# Shaping a minibinder against acetaldehyde dehydrogenase

The target was an acetaldehyde dehydrogenase from Burkholderiales, or possibly one domain of it: MTSTREAVVATPHALRVIGELQQRHGALMFYQSHGCCDGSTPMCFVQGEMGLNASDVLLGQIGGVPFYASEAQAEYLQATQLVIDVGQGSLGTFSLEDADGLHFKALSRLWPEPEALPEAQPPRG

The starting binder was a helical protein of 85 residues: MSEIFRKLRRLIEDLIREGFSESEAEELVEMLLRQLEAERRKNPEDSPEEIAKKIRRKLMRRLKNPAVKRFLDKFLEIFLEEARQ

Backbone model:
């Protein structure tokens, strides 16, 4: 394993919305439940508001926020990278951004080719 | 008990009537169950009524969709009924 692969990443727009939510609410968490074939809507909560089952998986972090998924969703995503973006319009969910007339959305894509940059350096500490 | 699952299924059907897909409605139920569990763990000495009040107050502030507000109230009613059995 020669390169770092991030199972979940966020667009610049999603990162800005995450930052704004962090300023208003403090520490956050993301959760995406199992969805058939294409995944479900990712949701954003205050850290600790969402009960995690022992089978839930930490996929990674976006904007410094841990992103969890169900075991089934994590298995579905093994060959793909999850990209978190923001759409306009409230979906009527319990997600924090819903109050702002926004919604996070997830797209899966094949893993991009690693860049020729040494972004995944060993820790120096 | 199968009774709680039947009540939750009816709630899902109500959301579908309001325009949600089945998977969206099931996700809302799952999210509420997980938030309830988190609240129980955080405050194990709280009564079911205190837990329901905290969840309702927190989520009603965030919600805009009247159908989801009604769903939340019905869900919490089911939770309280089950807690008294």
């Amino acid at each position: 394993m020669t390169s770092t692969r991030e199972a979940v990443v966020a667009t610049p727009h999603a990162l800005r919305v995450i930052g704004e939510l962090q300023q208003r609410h403090g520490a956050l968490m993301f959760y995406q439940s199992h969805g058939c074939c294409d995944g479900s809507t990712p949701m954003c909560f205050v850290q600790g508001e969402m009960g995690l089952n022992a089978s839930d998986v930490l996929l990674g972090q976006i904007g410094g926020v841990p992103f969890y998924a169900s075991e089934a969703q994590a298995e579905y995503l093994q060959a793909t990278q999850l990209v978190i973006d923001v759409g306009q319009g409230s979906l009527g969910t319990f997600s924090l951004e819903d109050a702002d007339g926004l919604h996070f959305k997830a797209l899966s894509r094949l893993w991009p080719e690693p860049e020729a940059l040494p972004e995944a350096q060993p820790p120096r500490g | 008990m199968s009774e709680i699952f039947r009540k939750l299924r009816r709630l899902i059907e109500d959301l579908i009537r309001e325009g949600f897909s089945e998977s969206e409605a099931e996700e809302l139920v799952e999210m509420l169950l997980r938030q309830l569990e988190a609240e129980r763990r955080k405050n194990p000495e709280d009564s079911p009524e205190e837990i329901a009040k905290k969840i309702r107050r927190k989520l009603m502030r965030r919600l805009k969709n009247p159908a989801v507000k009604r769903f939340l109230d019905k869900f919490l009613e089911i939770f309280l009924e089950e807690a008294r059995q």

The site combined the target's strand residues Y31, M43 and F45 with nearby stretches carrying E49 to D56 and G92 to A99. The binder laid helix 2 across the strands, while its L28, L32, L59, L63, V68 and F71 gathered around target F94.

All structures and binding outcomes here are computed predictions, not measurements. Each variant was built on the current lead, the best design up to that point.

## The middle and edges of helix 2

The first variant was Q35F/K64R. Binder Q35 only grazed target F45, E49, G51 and F94, while K64, in a loop, lay against target A99 and hydrogen-bonded to its backbone. Set against the starting design, the variant was predicted to bind far better and became the current lead. F35 packed against target F45, E49 and F94, and R64 kept the backbone bond while also reaching target D98 and G101. An aromatic ring probably suited this largely nonpolar patch better than an amide, though neither replacement was tested alone.

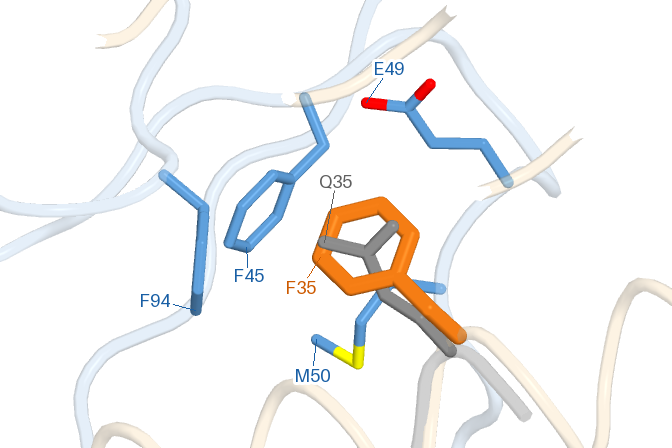
Q35F with target F45, E49, M50 and F94, showing the old side chain in gray, the new one in orange and the target residues in blue. Only one of the repeated predictions is pictured each time, with dashes for its possible hydrogen bonds; the discussion ignores those that don't recur across predictions.

E18N/E24Q removed acidic groups from helices 1 and 2, neither in steady contact with the target. The prediction flagged an affinity gain, and both replacements were carried forward. Q24 brushed target G39, N18 stayed clear, and binder F20 settled against target G92. These small shifts did not clearly explain the gain.

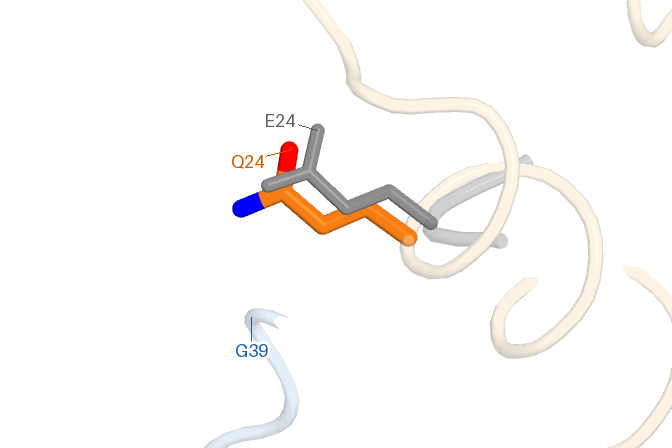
E24Q beside target G39.

In R34V/L63V, the original R34 on helix 2 had hydrogen-bonded to target Y31 and the G51 backbone, lain against Y31, M50 and G51, and formed a salt bridge with D56. Binder loop residue L63 had touched target F94. The pair was expected to bind far worse than the current lead and was dropped. V63 still met F94, but V34 kept only M50, so losing the arginine's polar network was the likelier cause.

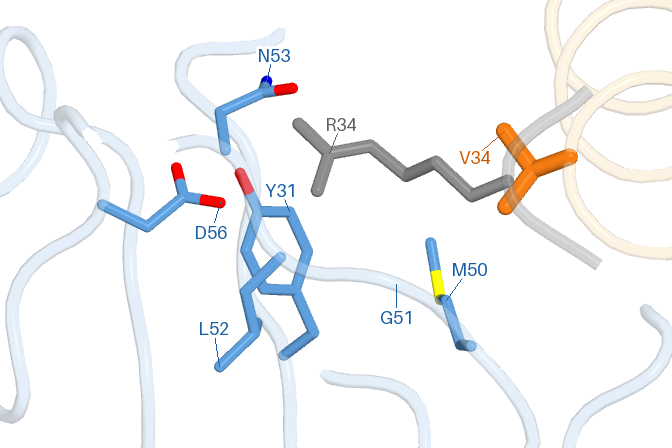
R34V with target Y31, M50, G51 and D56.

E37G/R41E lay farther along helix 2, where E37 had no steady partner and R41 just reached target L52. The computed verdict was steady binding, and the lead stayed. Neither new residue held a contact, suggesting that these positions contributed little.

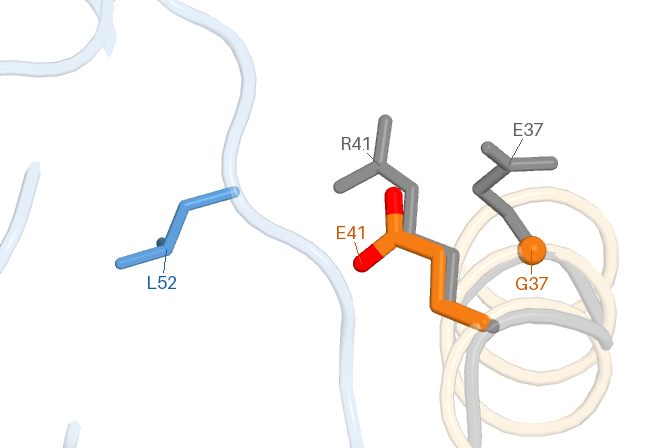
E37G/R41E near target L52.

## Around the target's strands and F94

F35H/F71L replaced two binder rings: F35 rested on target F45, E49, M50 and F94, and F71, in helix 4, on F94. Compared with the current lead, modelled binding was far inferior, and the variant was set aside. L71 still touched F94, whereas H35 and binder R62 both lost it. Histidine, like the earlier glutamine, may have been too polar for this patch, although the smaller residue at 71 could also have mattered.

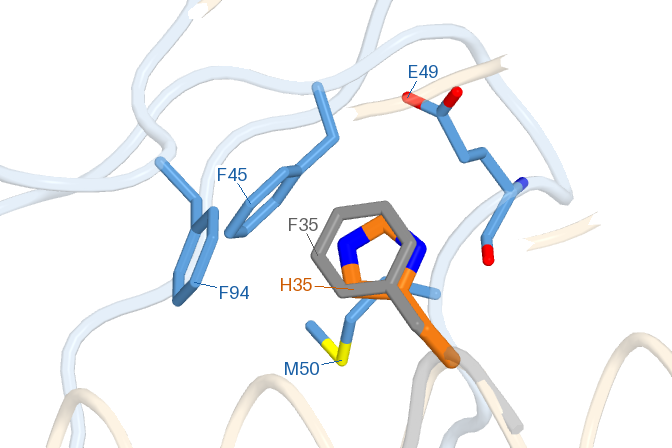
F35H among target F45, E49, M50 and F94.

R34Y/V68Q changed the arginine linked to target Y31, G51 and D56, along with a helix 4 valine lying on target G92. It was flagged for a large predicted loss of affinity and discarded. The binder could not be placed reliably, so no new contacts could be read. Tyrosine cannot reproduce a salt bridge and glutamine is more polar than valine, but either explanation remained conjecture.

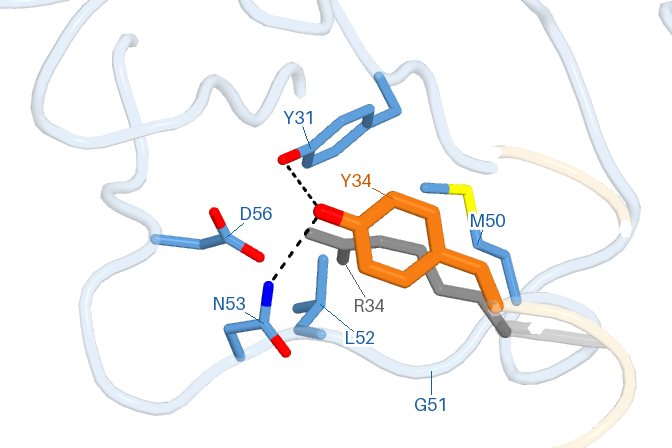
R34Y with target Y31, M50, G51 and D56.

M31I/P66E/D73E involved one interface residue, binder M31, which touched target Y31, M43, F45, M50 and F94. The two helix 4 positions had no steady contacts. Predicted binding was on par with the current lead, which was retained. I31 kept every partner but M50, and both glutamates stayed off the target. A branched hydrophobic side chain apparently covered the strands about as well as methionine.

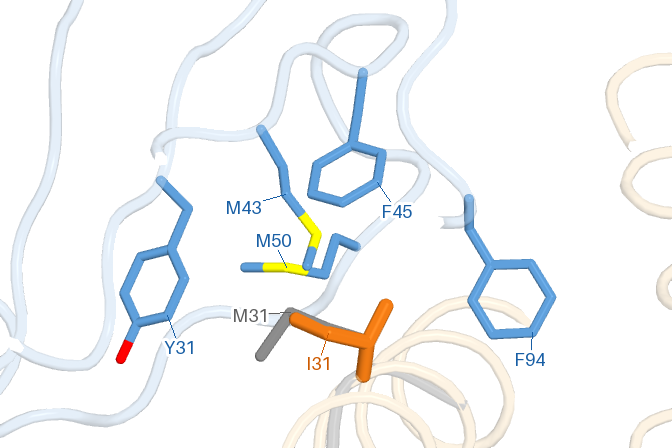
M31I against target Y31, M43, F45, M50 and F94.

Before E27N/A38Y, binder E27 hydrogen-bonded to target S33 and S40 and leaned on M43, while A38 touched target M50. The modelled verdict was little change, and neither replacement was kept. N27 touched S33 and M43 without the hydrogen bonds. Y38 spread across target G48 to G51, but binder R34 lost part of its hold on G51. Gains and losses may have cancelled.

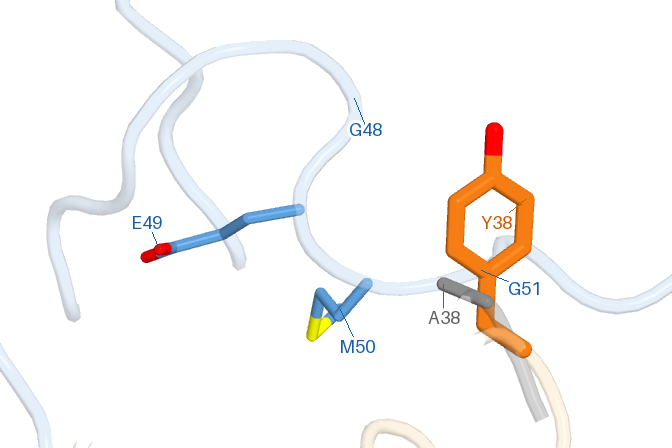
A38Y alongside target G48, E49, M50 and G51.

E27G/L32I altered the same glutamate, with its bonds to target S33 and S40, and a helix 2 leucine touching target F94. Against the current lead, its computed binding was inferior, so it was dropped. I32 still met F94, but G27 made no steady contact. Since asparagine had been tolerated without the hydrogen bonds, lost packing or glycine's weak helix propensity seemed a likelier cause, though I32 might have contributed.

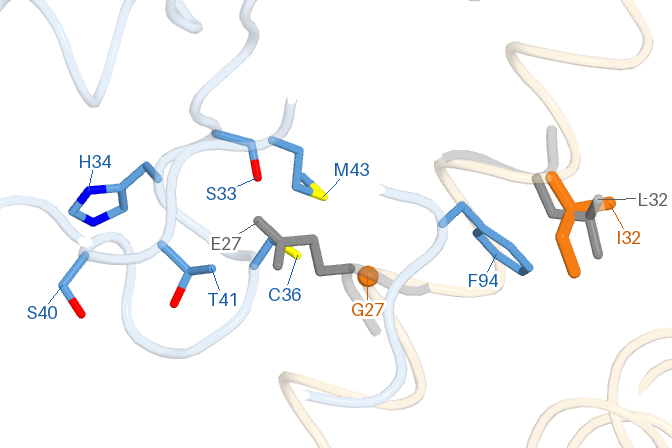
E27G/L32I with target S33, S40, M43 and F94.

## Facing the target's S90 to F94 loop

L28W/A38M enlarged two helix 2 residues, L28 on target F94 and A38 on target M50. The prediction signalled a large affinity loss, and the lead stood. W28 reached target G92, T93 and F94, and M38 reached E49, M50 and G51, but binder F20, M31 and F35 each lost a contact. The added bulk may have disturbed neighbouring packing. Position 38 had already accepted tyrosine, which cast more suspicion on tryptophan.

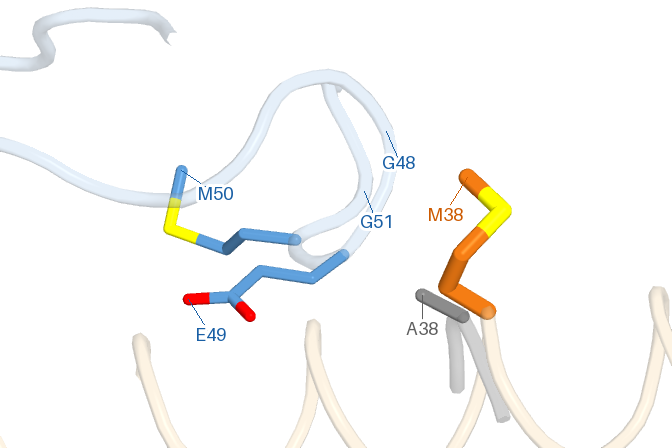
A38M beside target G48, E49, M50 and G51.

L28G/R64H changed that leucine on target F94 and the loop arginine then resting on target A99. It was expected to leave binding far below the current lead's and was not adopted. H64 still touched A99, but G28 scarcely reached F94. Glycine probably left a gap and loosened the helix, although its effect was not separated from the histidine's.

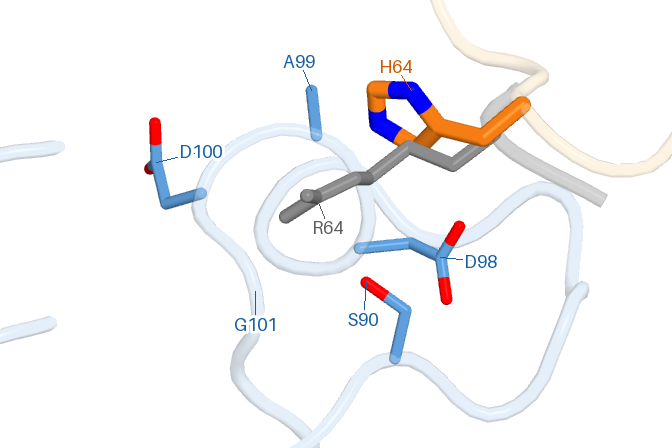
R64H near target S90, D98, A99, D100 and G101.

S2P/L28R/M31I combined a position near the N-terminus that had no steady contact, the leucine on target F94, and the methionine over the target's strands. The predicted verdict was improved binding, and this became the current lead. R28 lay against target T93 and F94 and hydrogen-bonded to the backbone of L91 and G92. P2 stayed off the target, and I31 again gave up M50. As M31I had appeared in a neutral variant, arginine was the likeliest contributor, its flexible stem covering the ring while its tip reached backbone carbonyls.

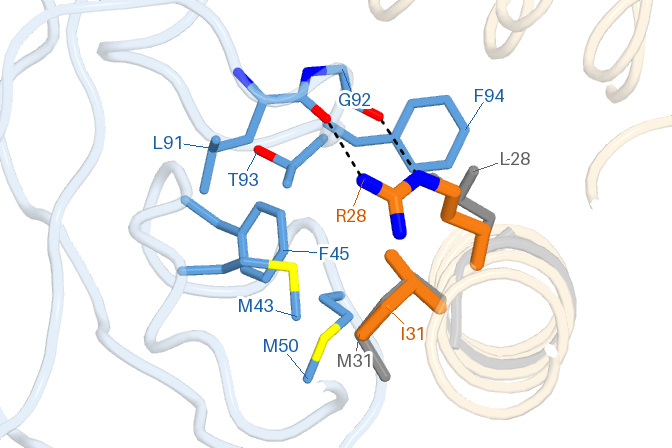
L28R/M31I with target M43, F45, M50 and L91 through F94.

## The polar rim and outer surface

In E30T/R34L, binder E30 had only skimmed target Y31 and S33, whereas R34 had held its network with Y31, M50, G51 and D56. The variant was predicted to bind more weakly than the current lead and was discarded. T30 had no steady contact, and L34 touched M50 and G51 without any polar bonds. As with valine, nonpolar contact seemed unable to substitute for arginine's hydrogen bonds and charge.

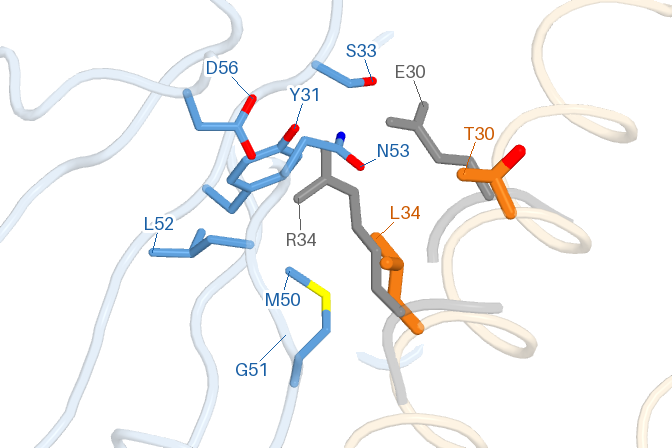
E30T/R34L with target Y31, S33, M50, G51 and D56.

R61Y/R62N lay in helix 3. Binder R61 grazed target A99, while R62 formed a salt bridge with target E49, touched L96 and bonded to the backbone of F94 and A99. The prediction flagged no clear change in affinity, and the lead remained. Y61 brushed target H25 and L96, and N62 kept the L96 contact and bonded to the backbone of S95 and L96. New hydrogen bonds may have offset the salt bridges to E49 lost at binder positions 62 and 58.

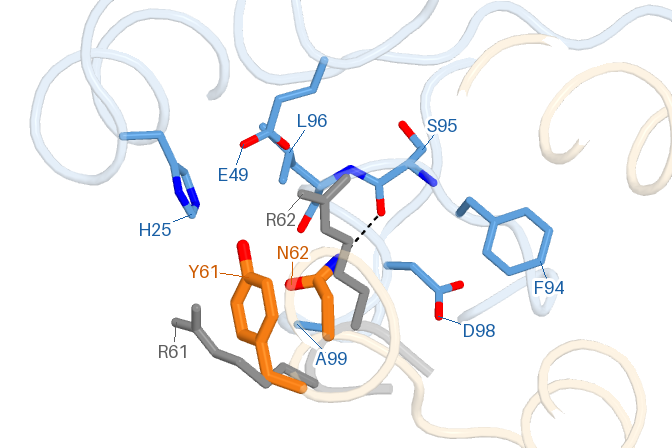
R61Y/R62N with target H25, E49, F94, S95, L96 and A99.

R57D/E81D changed residues in helices 3 and 4 that lacked steady target contacts. Expected binding was level with the current lead, so the pair was not kept. Neither aspartate engaged the target, which probably explained why even a charge reversal mattered so little.

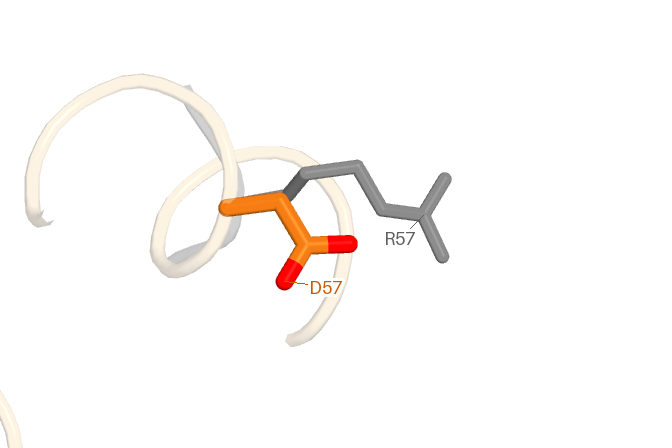
R57D, with no target residue close enough to be drawn.

R10A/E77Q removed charges from helices 1 and 4, also at positions without steady partners. The computed binding verdict was steady, leaving the lead in place. A10 and Q77 stayed off the interface, consistent with a tolerant outer surface.

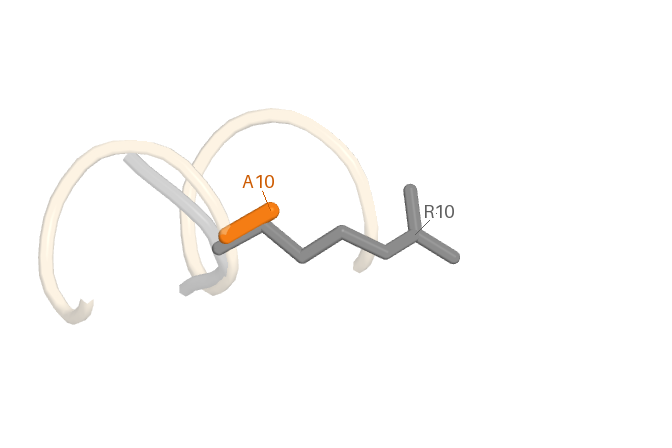
R10A, with no target residue near enough to appear.

In S21T/E22R/E45K, only binder S21, in a loop, had held a contact, a hydrogen bond to target D38. Set beside the current lead, the variant was indistinguishable in predicted binding and was not adopted. T21 merely grazed D38, and R22 and K45 found no partners. Binder E27 gained a bond to target S40, perhaps compensating.

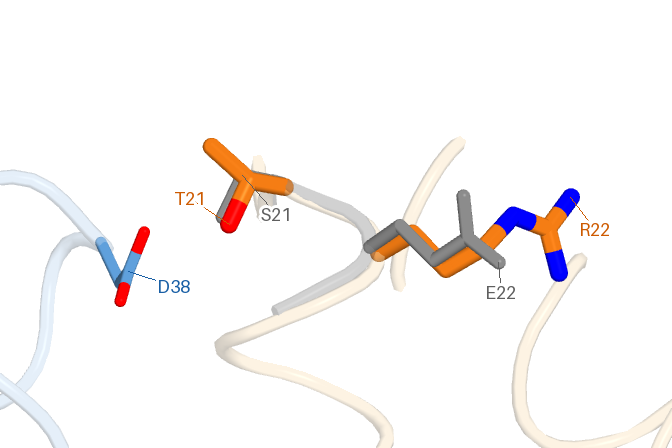
S21T/E22R near target D38.

E27D/R28K shortened two neighbours while preserving their charges. Binder E27 bonded to target S33 and touched M43, and R28 engaged target L91 through F94. The prediction suggested essentially unchanged affinity, and the lead was retained. D27 kept the S33 bond but lost M43, while K28 kept the G92 bond and F94 contact but lost L91 and T93. The remaining interactions apparently sufficed.

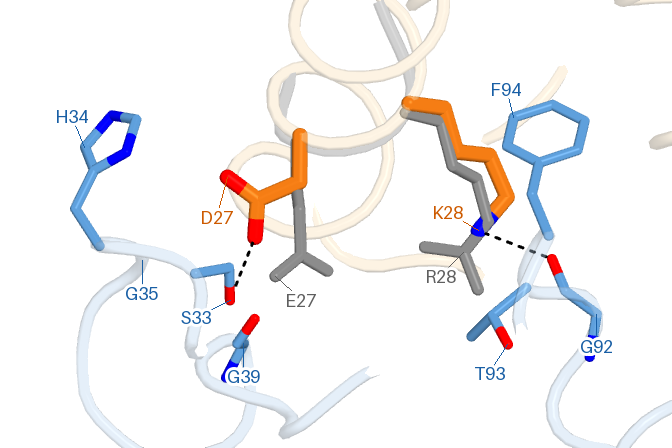
E27D/R28K with target S33, G92, T93 and F94.

## The whole interface

The best design was the lead established by S2P/L28R/M31I, which also carried Q35F/K64R and E18N/E24Q. It had a confidently modelled interface and was predicted to bind far better than the start.

Its sequence was: MPEIFRKLRRLIEDLIRNGFSESQAEERVEILLRFLEAERRKNPEDSPEEIAKKIRRKLMRRLRNPAVKRFLDKFLEIFLEEARQ

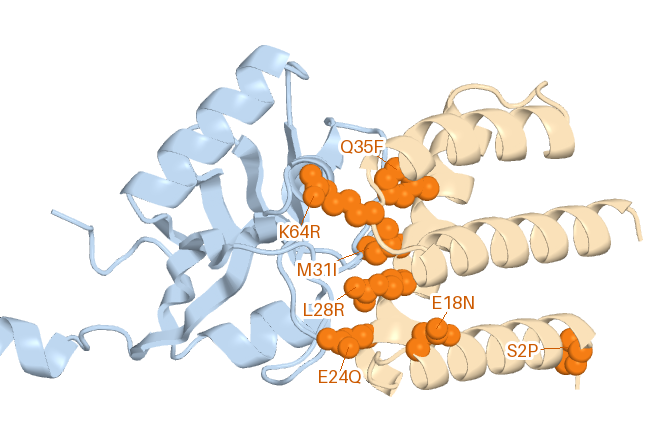
The final complex, with the target in pale blue, the binder in pale orange and side chains that differ from the start as orange spheres.

The predictions favored an interface carried mainly by binder helix 2, although grouped replacements made each preference an inference. They favored arginine at 34 to engage target Y31, G51 and D56, phenylalanine at 35 against target F45 and M50, and methionine or isoleucine at 31 over the strands. At 28, arginine or lysine could both cover target F94 and bond to the neighbouring backbone. Position 27 accepted glutamate, aspartate or asparagine near target S33, and hydrophobic residues at binder positions 32, 59, 63, 68 and 71 surrounded F94 in the best design.

The predictions argued against giving up R34, placing a polar residue at 35, putting glycine at 27 or 28, or crowding 28 with tryptophan. Changes away from the interface usually mattered little. Overall, they favored close nonpolar packing around target F45 and F94, bordered by long polar side chains that reach the target's loops.